Q: The target is the putative glutathione-dependent formaldehyde-activating enzyme, GFA, from Betaproteobacteria.

Target sequence: MLTGGCLCGAVRYRFTGTPSRVSYCHCSQCRRFTGAPVFAAALVARETLVVEGEPREYRSSRHGIRQFCGTCGSSLFFAFDTRADQIEILLGTLDDAADVVPTFHGFDAARIPWFDVKDDLPRHAAMP

Starting minibinder: GYPIPPAEMTEDELEELMEQFAENGFTEEDVERAFREAIEVNGADPDEMEAIYREALAIFRRIKQQ

This is the structural model for those sequences.
Amino acid sequence: MLTGGCLCGAVRYRFTGTPSRVSYCHCSQCRRFTGAPVFAAALVARETLVVEGEPREYRSSRHGIRQFCGTCGSSLFFAFDTRADQIEILLGTLDDAADVVPTFHGFDAARIPWFDVKDDLPRHAAMP
Amino acid sequence: GYPIPPAEMTEDELEELMEQFAENGFTEEDVERAFREAIEVNGADPDEMEAIYREALAIFRRIKQQ
């Protein structure tokens, strides 16, 4: 079982099971959403996630929904409204992320050139 | 964001992806490379993926004209 939440504690979550994917995304929307040079998240079945508190939502694209804490601004989740059974949990909001390890980079063609993680992971221009 | 395999995308989702490509400054060559890589990674049927790629490219071109 993994737990996490926003900076101020107004939104907390727990999840059970194994993420279907853990990845970096370098796209421009993900960078702006986090305010960091890269987004990193675990894709989980929504039924395995329990959220306490009420994150706010922002529709960032045709189908993309980004959730964040309305009190402190922490970015927490991303989902496509066309894929209601899945949701991404941002790795930076986990209480302990040590064993939730990305396995590839998405949107590497949009990567900021000075930000380059030293790993041997697959890098996809957009998607695997 | 997270990847959806192109063979599983609806037309609306494919349009979403092409909008993201355009927003991130992708070229037509980048679109071709992305779909070629998806075939290799997913082991997809090349003929089915060719049809999806041609639809994607048509969408991308329309977006770039706006």

All structures and effects here come from comparing computed models, not from measurement.

What does the binder swap A34D do?

A: Predicted affinity falls. In the binder's second helix, A34 only grazes target A126 and M127. Aspartate hydrogen-bonds to the M127 backbone, but binder F21 and F35 lose M127, and V41 loses target P128. The bond apparently cannot repay that nonpolar contact.

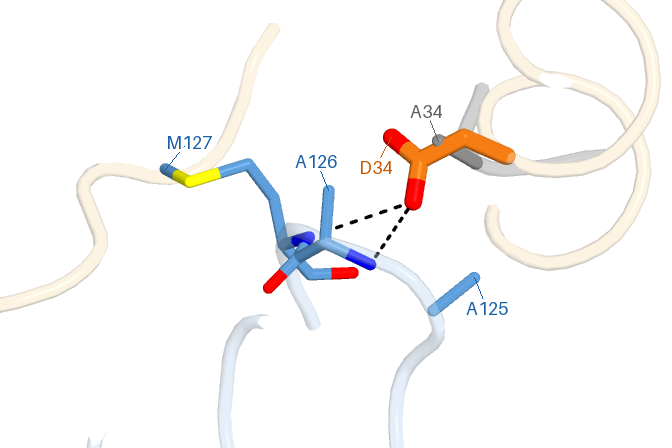
A34D beside target A125, A126 and M127, with the old side chain gray, the new one orange and the target's residues blue. Each close-up shows one of several predicted models, with close polar atoms joined by dashes; the description keeps to bonds found in a majority of the models.

Q: What about E16S/E23K/F35M?

A: It scores far below the baseline. In the binder's first helix, E16 hydrogen-bonds to target S61 and the R62 and H63 backbone, while serine merely touches R62. Binder K23 loses its hydrogen bond to target Q29, and M35 slips off target M127. Any of these could contribute.

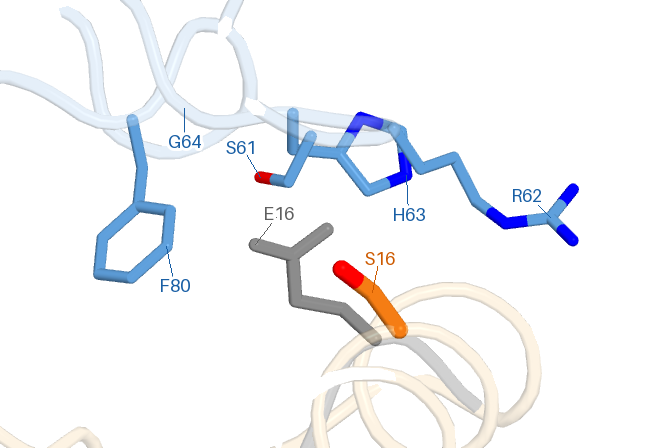
E16S with target S61, R62, H63, G64 and F80.

Q: And Y2N/E16D/V41A?

A: The score is about level, so the baseline stays. In the binder's opening loop, N2 trades tyrosine's contacts with target L43, F78, F80 and E88 for a hydrogen bond to target S23. Binder D16 keeps glutamate's hydrogen bonds, suggesting a shorter acid suffices, and binder A41 still reaches target P128.

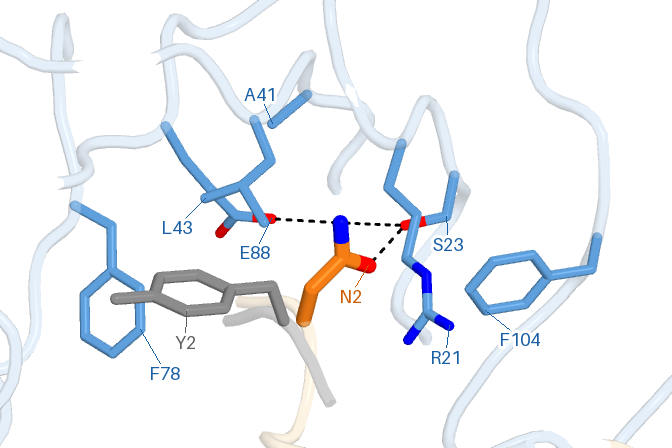
Y2N with target R21, S23, L43, F78 and E88.

Q: How does E13K fare?

A: It is expected to be a much weaker binder. Binder E13 hydrogen-bonds to target T82 and forms a salt bridge with R83. Lysine plausibly repels that arginine, but the model cannot place this design reliably, so its contacts are uncertain.

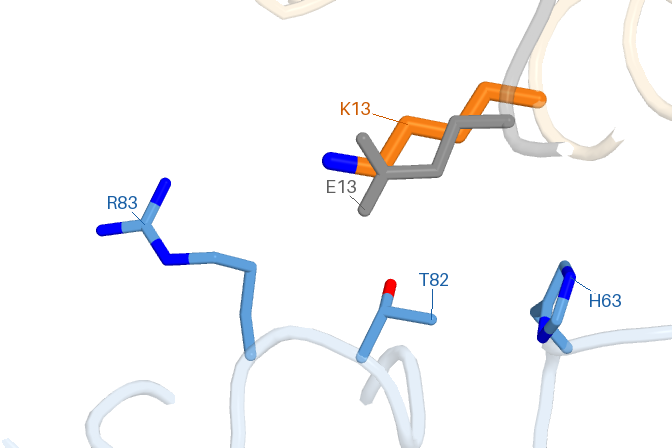
E13K near target H63, T82 and R83.

Q: What comes of E8D/F21L/E23M?

A: The combination underperforms in silico. Binder D8 keeps its backbone bond to target R83. Binder F21 spans target F107, A126 and M127, whereas leucine reaches only F107, and M23 cannot retain the hydrogen bond to target Q29. Binder Y2 also loses contacts, so the cause is unresolved.

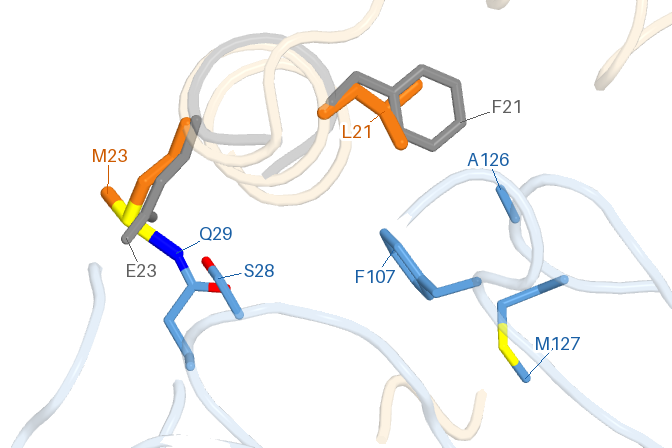
F21L and E23M with target S28, Q29, F107, A126 and M127.

Q: The next step is F26R.

A: Predicted affinity falls sharply. From the loop after the binder's first helix, F26 covers target F107, A109, A125 and A126. Arginine retains only A109, adding a hydrogen bond to its backbone. This nonpolar patch seems to favor a broad ring.

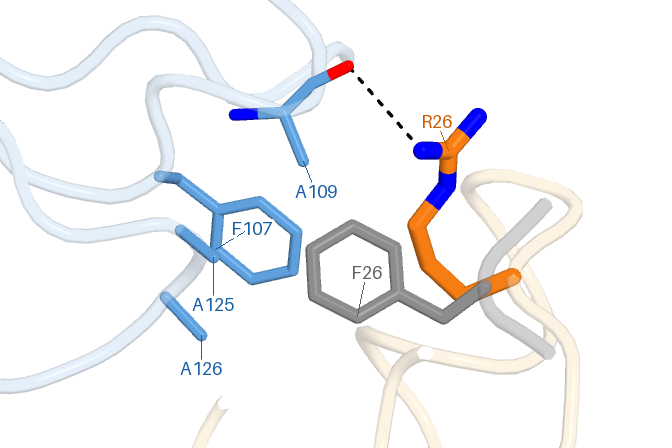
F26R with target F107, A109, A125 and A126.

Q: What does A34M give?

A: It is inferior by the score. Methionine rests against target A126 and M127, but binder F21, F35 and V41 lose the same contacts as with aspartate. Either larger side chain probably crowds the target's tail away from these neighbors.

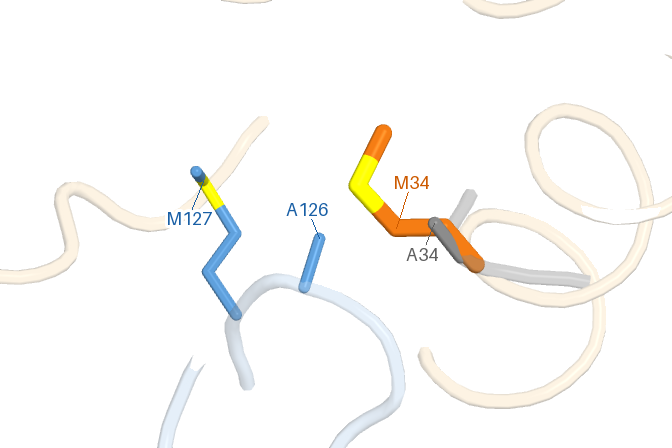
A34M beside target A126 and M127.

Q: And D12A/E23T/F35Y?

A: This scores below the baseline. Binder A12 still touches target H63, but T23 gives up the hydrogen bond to target Q29, and Y35 has no lasting hold on target M127. Their separate effects are unknown.

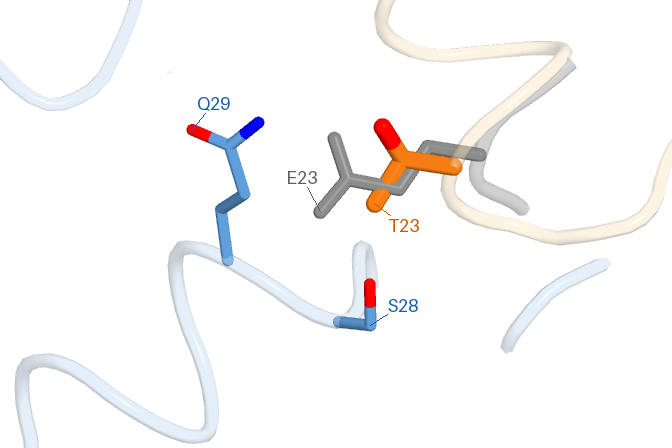
E23T near target S28 and Q29.

Q: What about D12N alone?

A: The model expects a weaker binder. Both side chains lie against target H63, while binder F35 loses target M127. Removing a negative charge near target R62 may matter, though the contacts do not establish that.

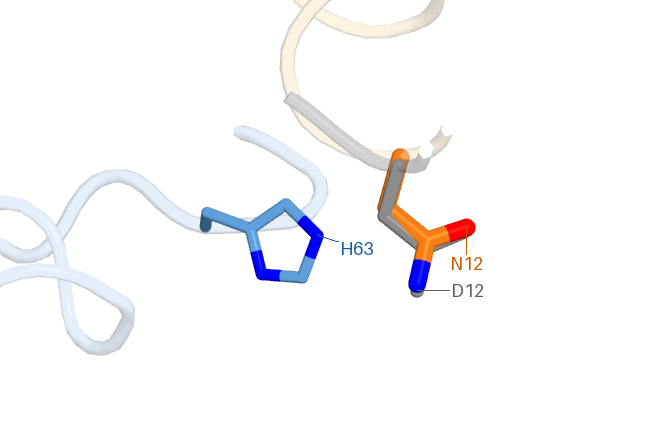
D12N beside target H63.

Q: How does E13L/Q20L/E23I compare?

A: It underperforms in silico. Binder L20 keeps target F107 and adds Q29, which binder I23 hardly reaches. Binder L13 touches target H63 but abandons T82 and R83. That fits a need for an acid at position 13, without isolating it.

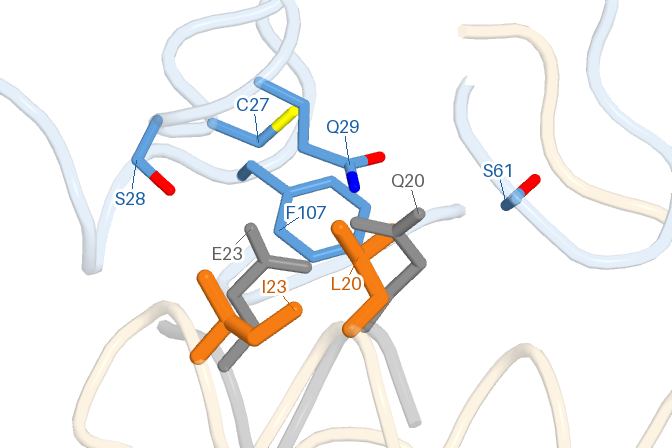
Q20L and E23I with target C27, S28, Q29, S61 and F107.

Q: What happens with E37K?

A: Predicted affinity drops. Binder E37 only brushes target H124 and A125, and lysine brushes just H124. Elsewhere, binder P3 loses target M127 and V41 loses target P128. The slight local contacts do not explain why.

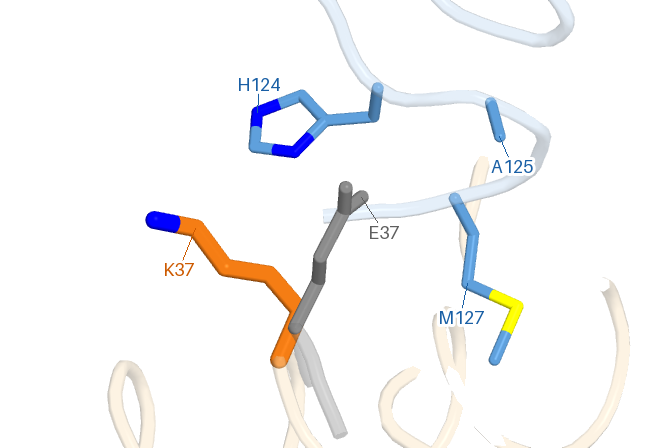
E37K near target H124, A125 and M127.

Q: And P3F?

A: It outperforms the baseline in silico and replaces it. Binder P3 touches target R21, F104, M127 and P128. Phenylalanine keeps the latter three, adds C25, G106 and F107, and forms a backbone hydrogen bond with R21. The ring likely fills a nonpolar hollow that proline leaves partly empty.

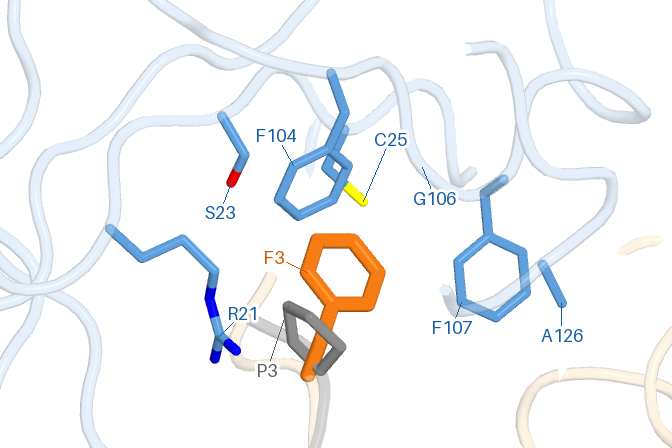
P3F with target R21, S23, C25, F104, G106 and F107.

Q: With F3 in place, what does Y2F/N24E/A38S do?

A: Predicted affinity rises, and all three swaps join the baseline. Binder F2 keeps target L43, F78, F80 and R83, adding Q86 and losing a backbone bond to E88. Binder E24 preserves the hydrogen bonds to target S28 and touches F107. Binder S38 exchanges contact with target M127 for a hydrogen bond to the P128 backbone. No single swap can be credited.

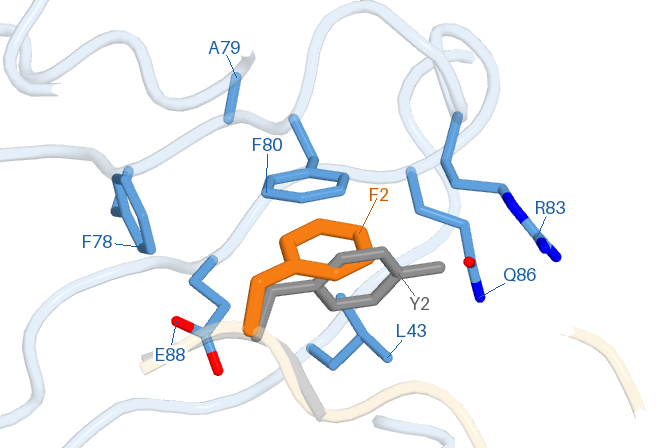
Y2F with target L43, F78, A79, F80, R83, Q86 and E88.

Q: What about M9A?

A: The score hardly moves, and M9 stays. Both residues only skim target R83, so this binder loop side chain appears to contribute little.

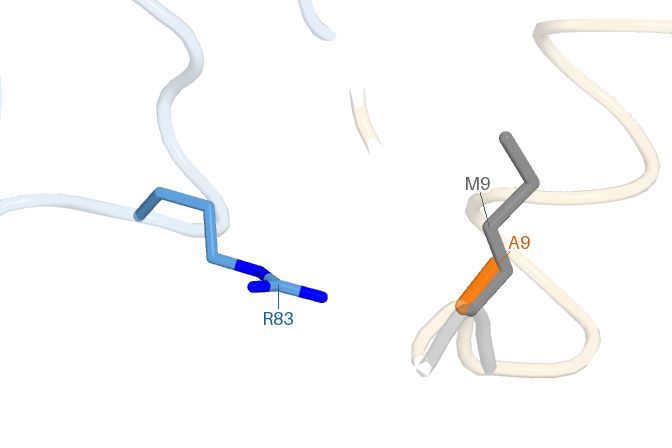
M9A near target R83.

Q: And F21Y?

A: It is inferior to the baseline by the score. Tyrosine keeps target F107 and A126 but loses M127, as do binder P6, A34 and F35. The hydroxyl may disturb this nonpolar cluster; leucine here also lacked the M127 contact.

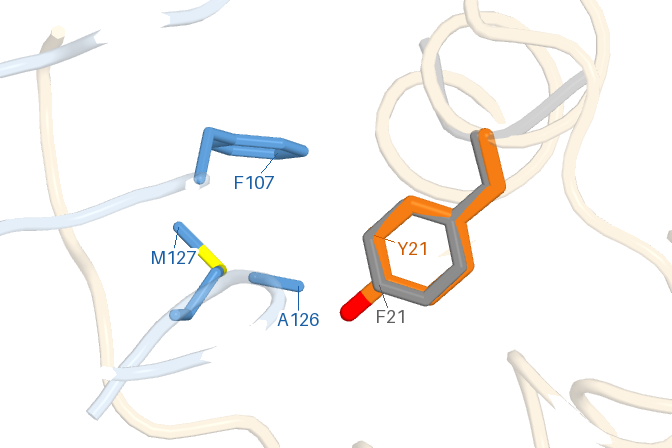
F21Y with target F107, A126 and M127.

Q: How does E15Y fare?

A: Predicted affinity is essentially unchanged, so the baseline stands. Binder E15 forms a salt bridge with target R62, while tyrosine lies against that arginine. The ring contact may offset the lost charge pairing.

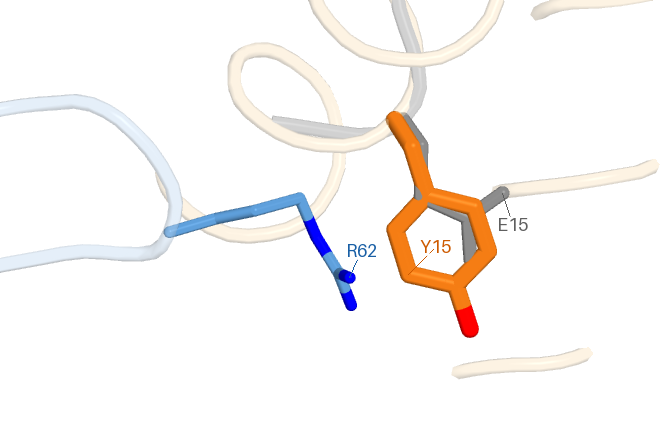
E15Y beside target R62.

Q: What does D30I do?

A: It scores above the baseline and is carried forward. In the binder's second helix, D30 has no persistent target contact, and isoleucine just grazes target A109. Binder F26 shifts from target A126 to A110, and F3 gains contact with target R21. Removing a charge beside a nonpolar patch may help, but so light a contact explains little.

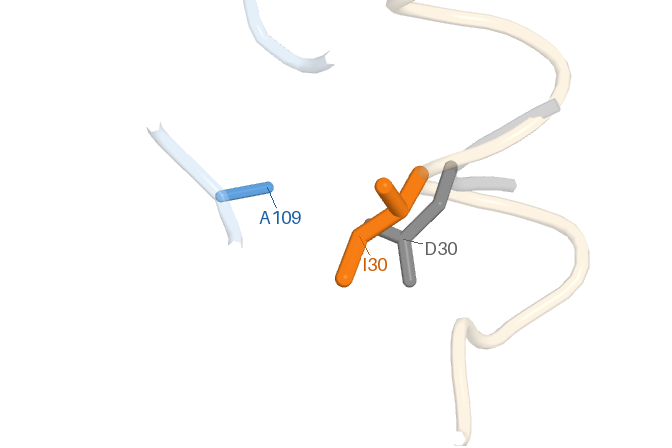
D30I near target A109.

Q: And E16D/E23R/R33K?

A: It scores about the same and is not kept. Binder D16 again holds the hydrogen bonds to the target's S61 loop. Binder R23 touches target Q29 without a hydrogen bond, suggesting that bond is dispensable, and K33 settles against target A125.

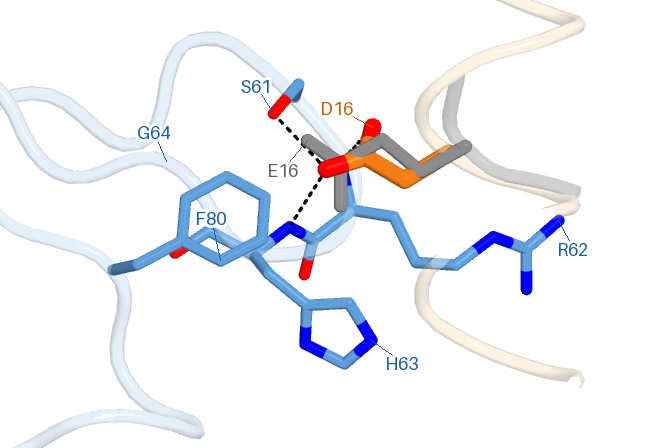
E16D with target S61, R62, H63, G64 and F80.

Q: What about F26V?

A: It is expected to be a far weaker binder. Binder F26 covers target F107, A109 and A110, while valine scarcely reaches A109. Taken with arginine, this suggests the site needs the ring's breadth, and that being nonpolar is not enough.

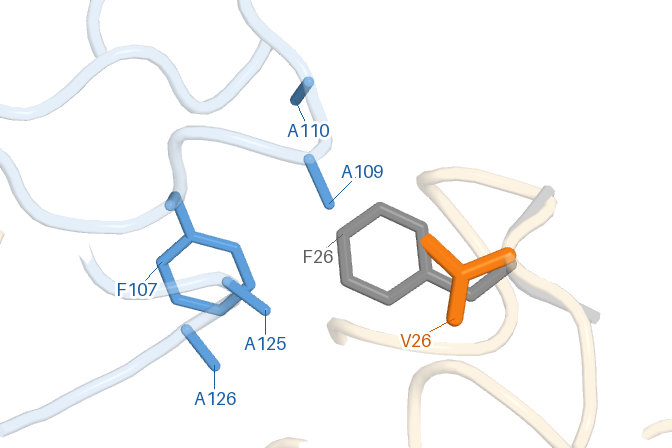
F26V with target F107, A109, A110, A125 and A126.

Q: Which design is best overall?

A: The one carrying Y2F/P3F/N24E/D30I/A38S. It scores far above the start, with a confidently predicted interface.

Final sequence: GFFIPPAEMTEDELEELMEQFAEEGFTEEIVERAFRESIEVNGADPDEMEAIYREALAIFRRIKQQ

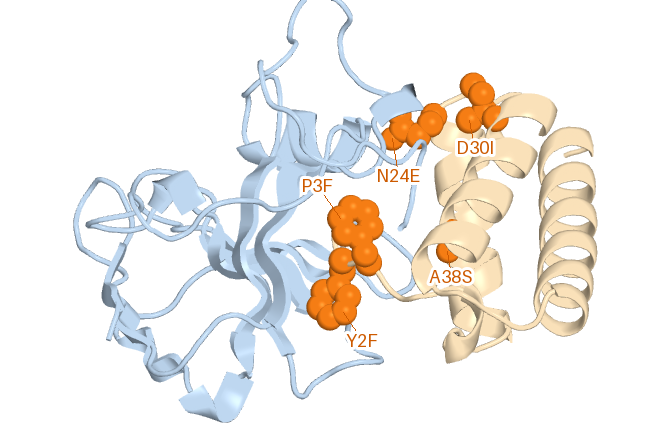
The final complex, with the target pale blue, the binder pale orange and side chains that differ from the start as orange spheres.

Q: What does this target want from a binder?

A: The predictions favor phenylalanine at binder positions 3, 21 and 26, gathered around target F107 and reaching F104, M127 and A109 respectively. Binder F2 covers target L43, F78 and F80, though asparagine there is tolerated in one combination. Binder F35 and V41 help hold the target's M127 and P128 tail, with room for a small residue at 34. Isoleucine is preferred to aspartate at 30.

On the polar side, the models favor acids: binder E13 against target T82 and R83, glutamate or aspartate at 16 for the target's S61 to H63 loop, and D12 near target R62 and H63. Binder E24 and S38 hydrogen-bond to target S28 and P128, though their individual value is unknown. Binder positions 9 and 15 appear more forgiving.

The predictions argue against lysine at binder 13 or 37, losing the charge at 12, enlarging 34, and replacing the phenylalanine at 21 or 26.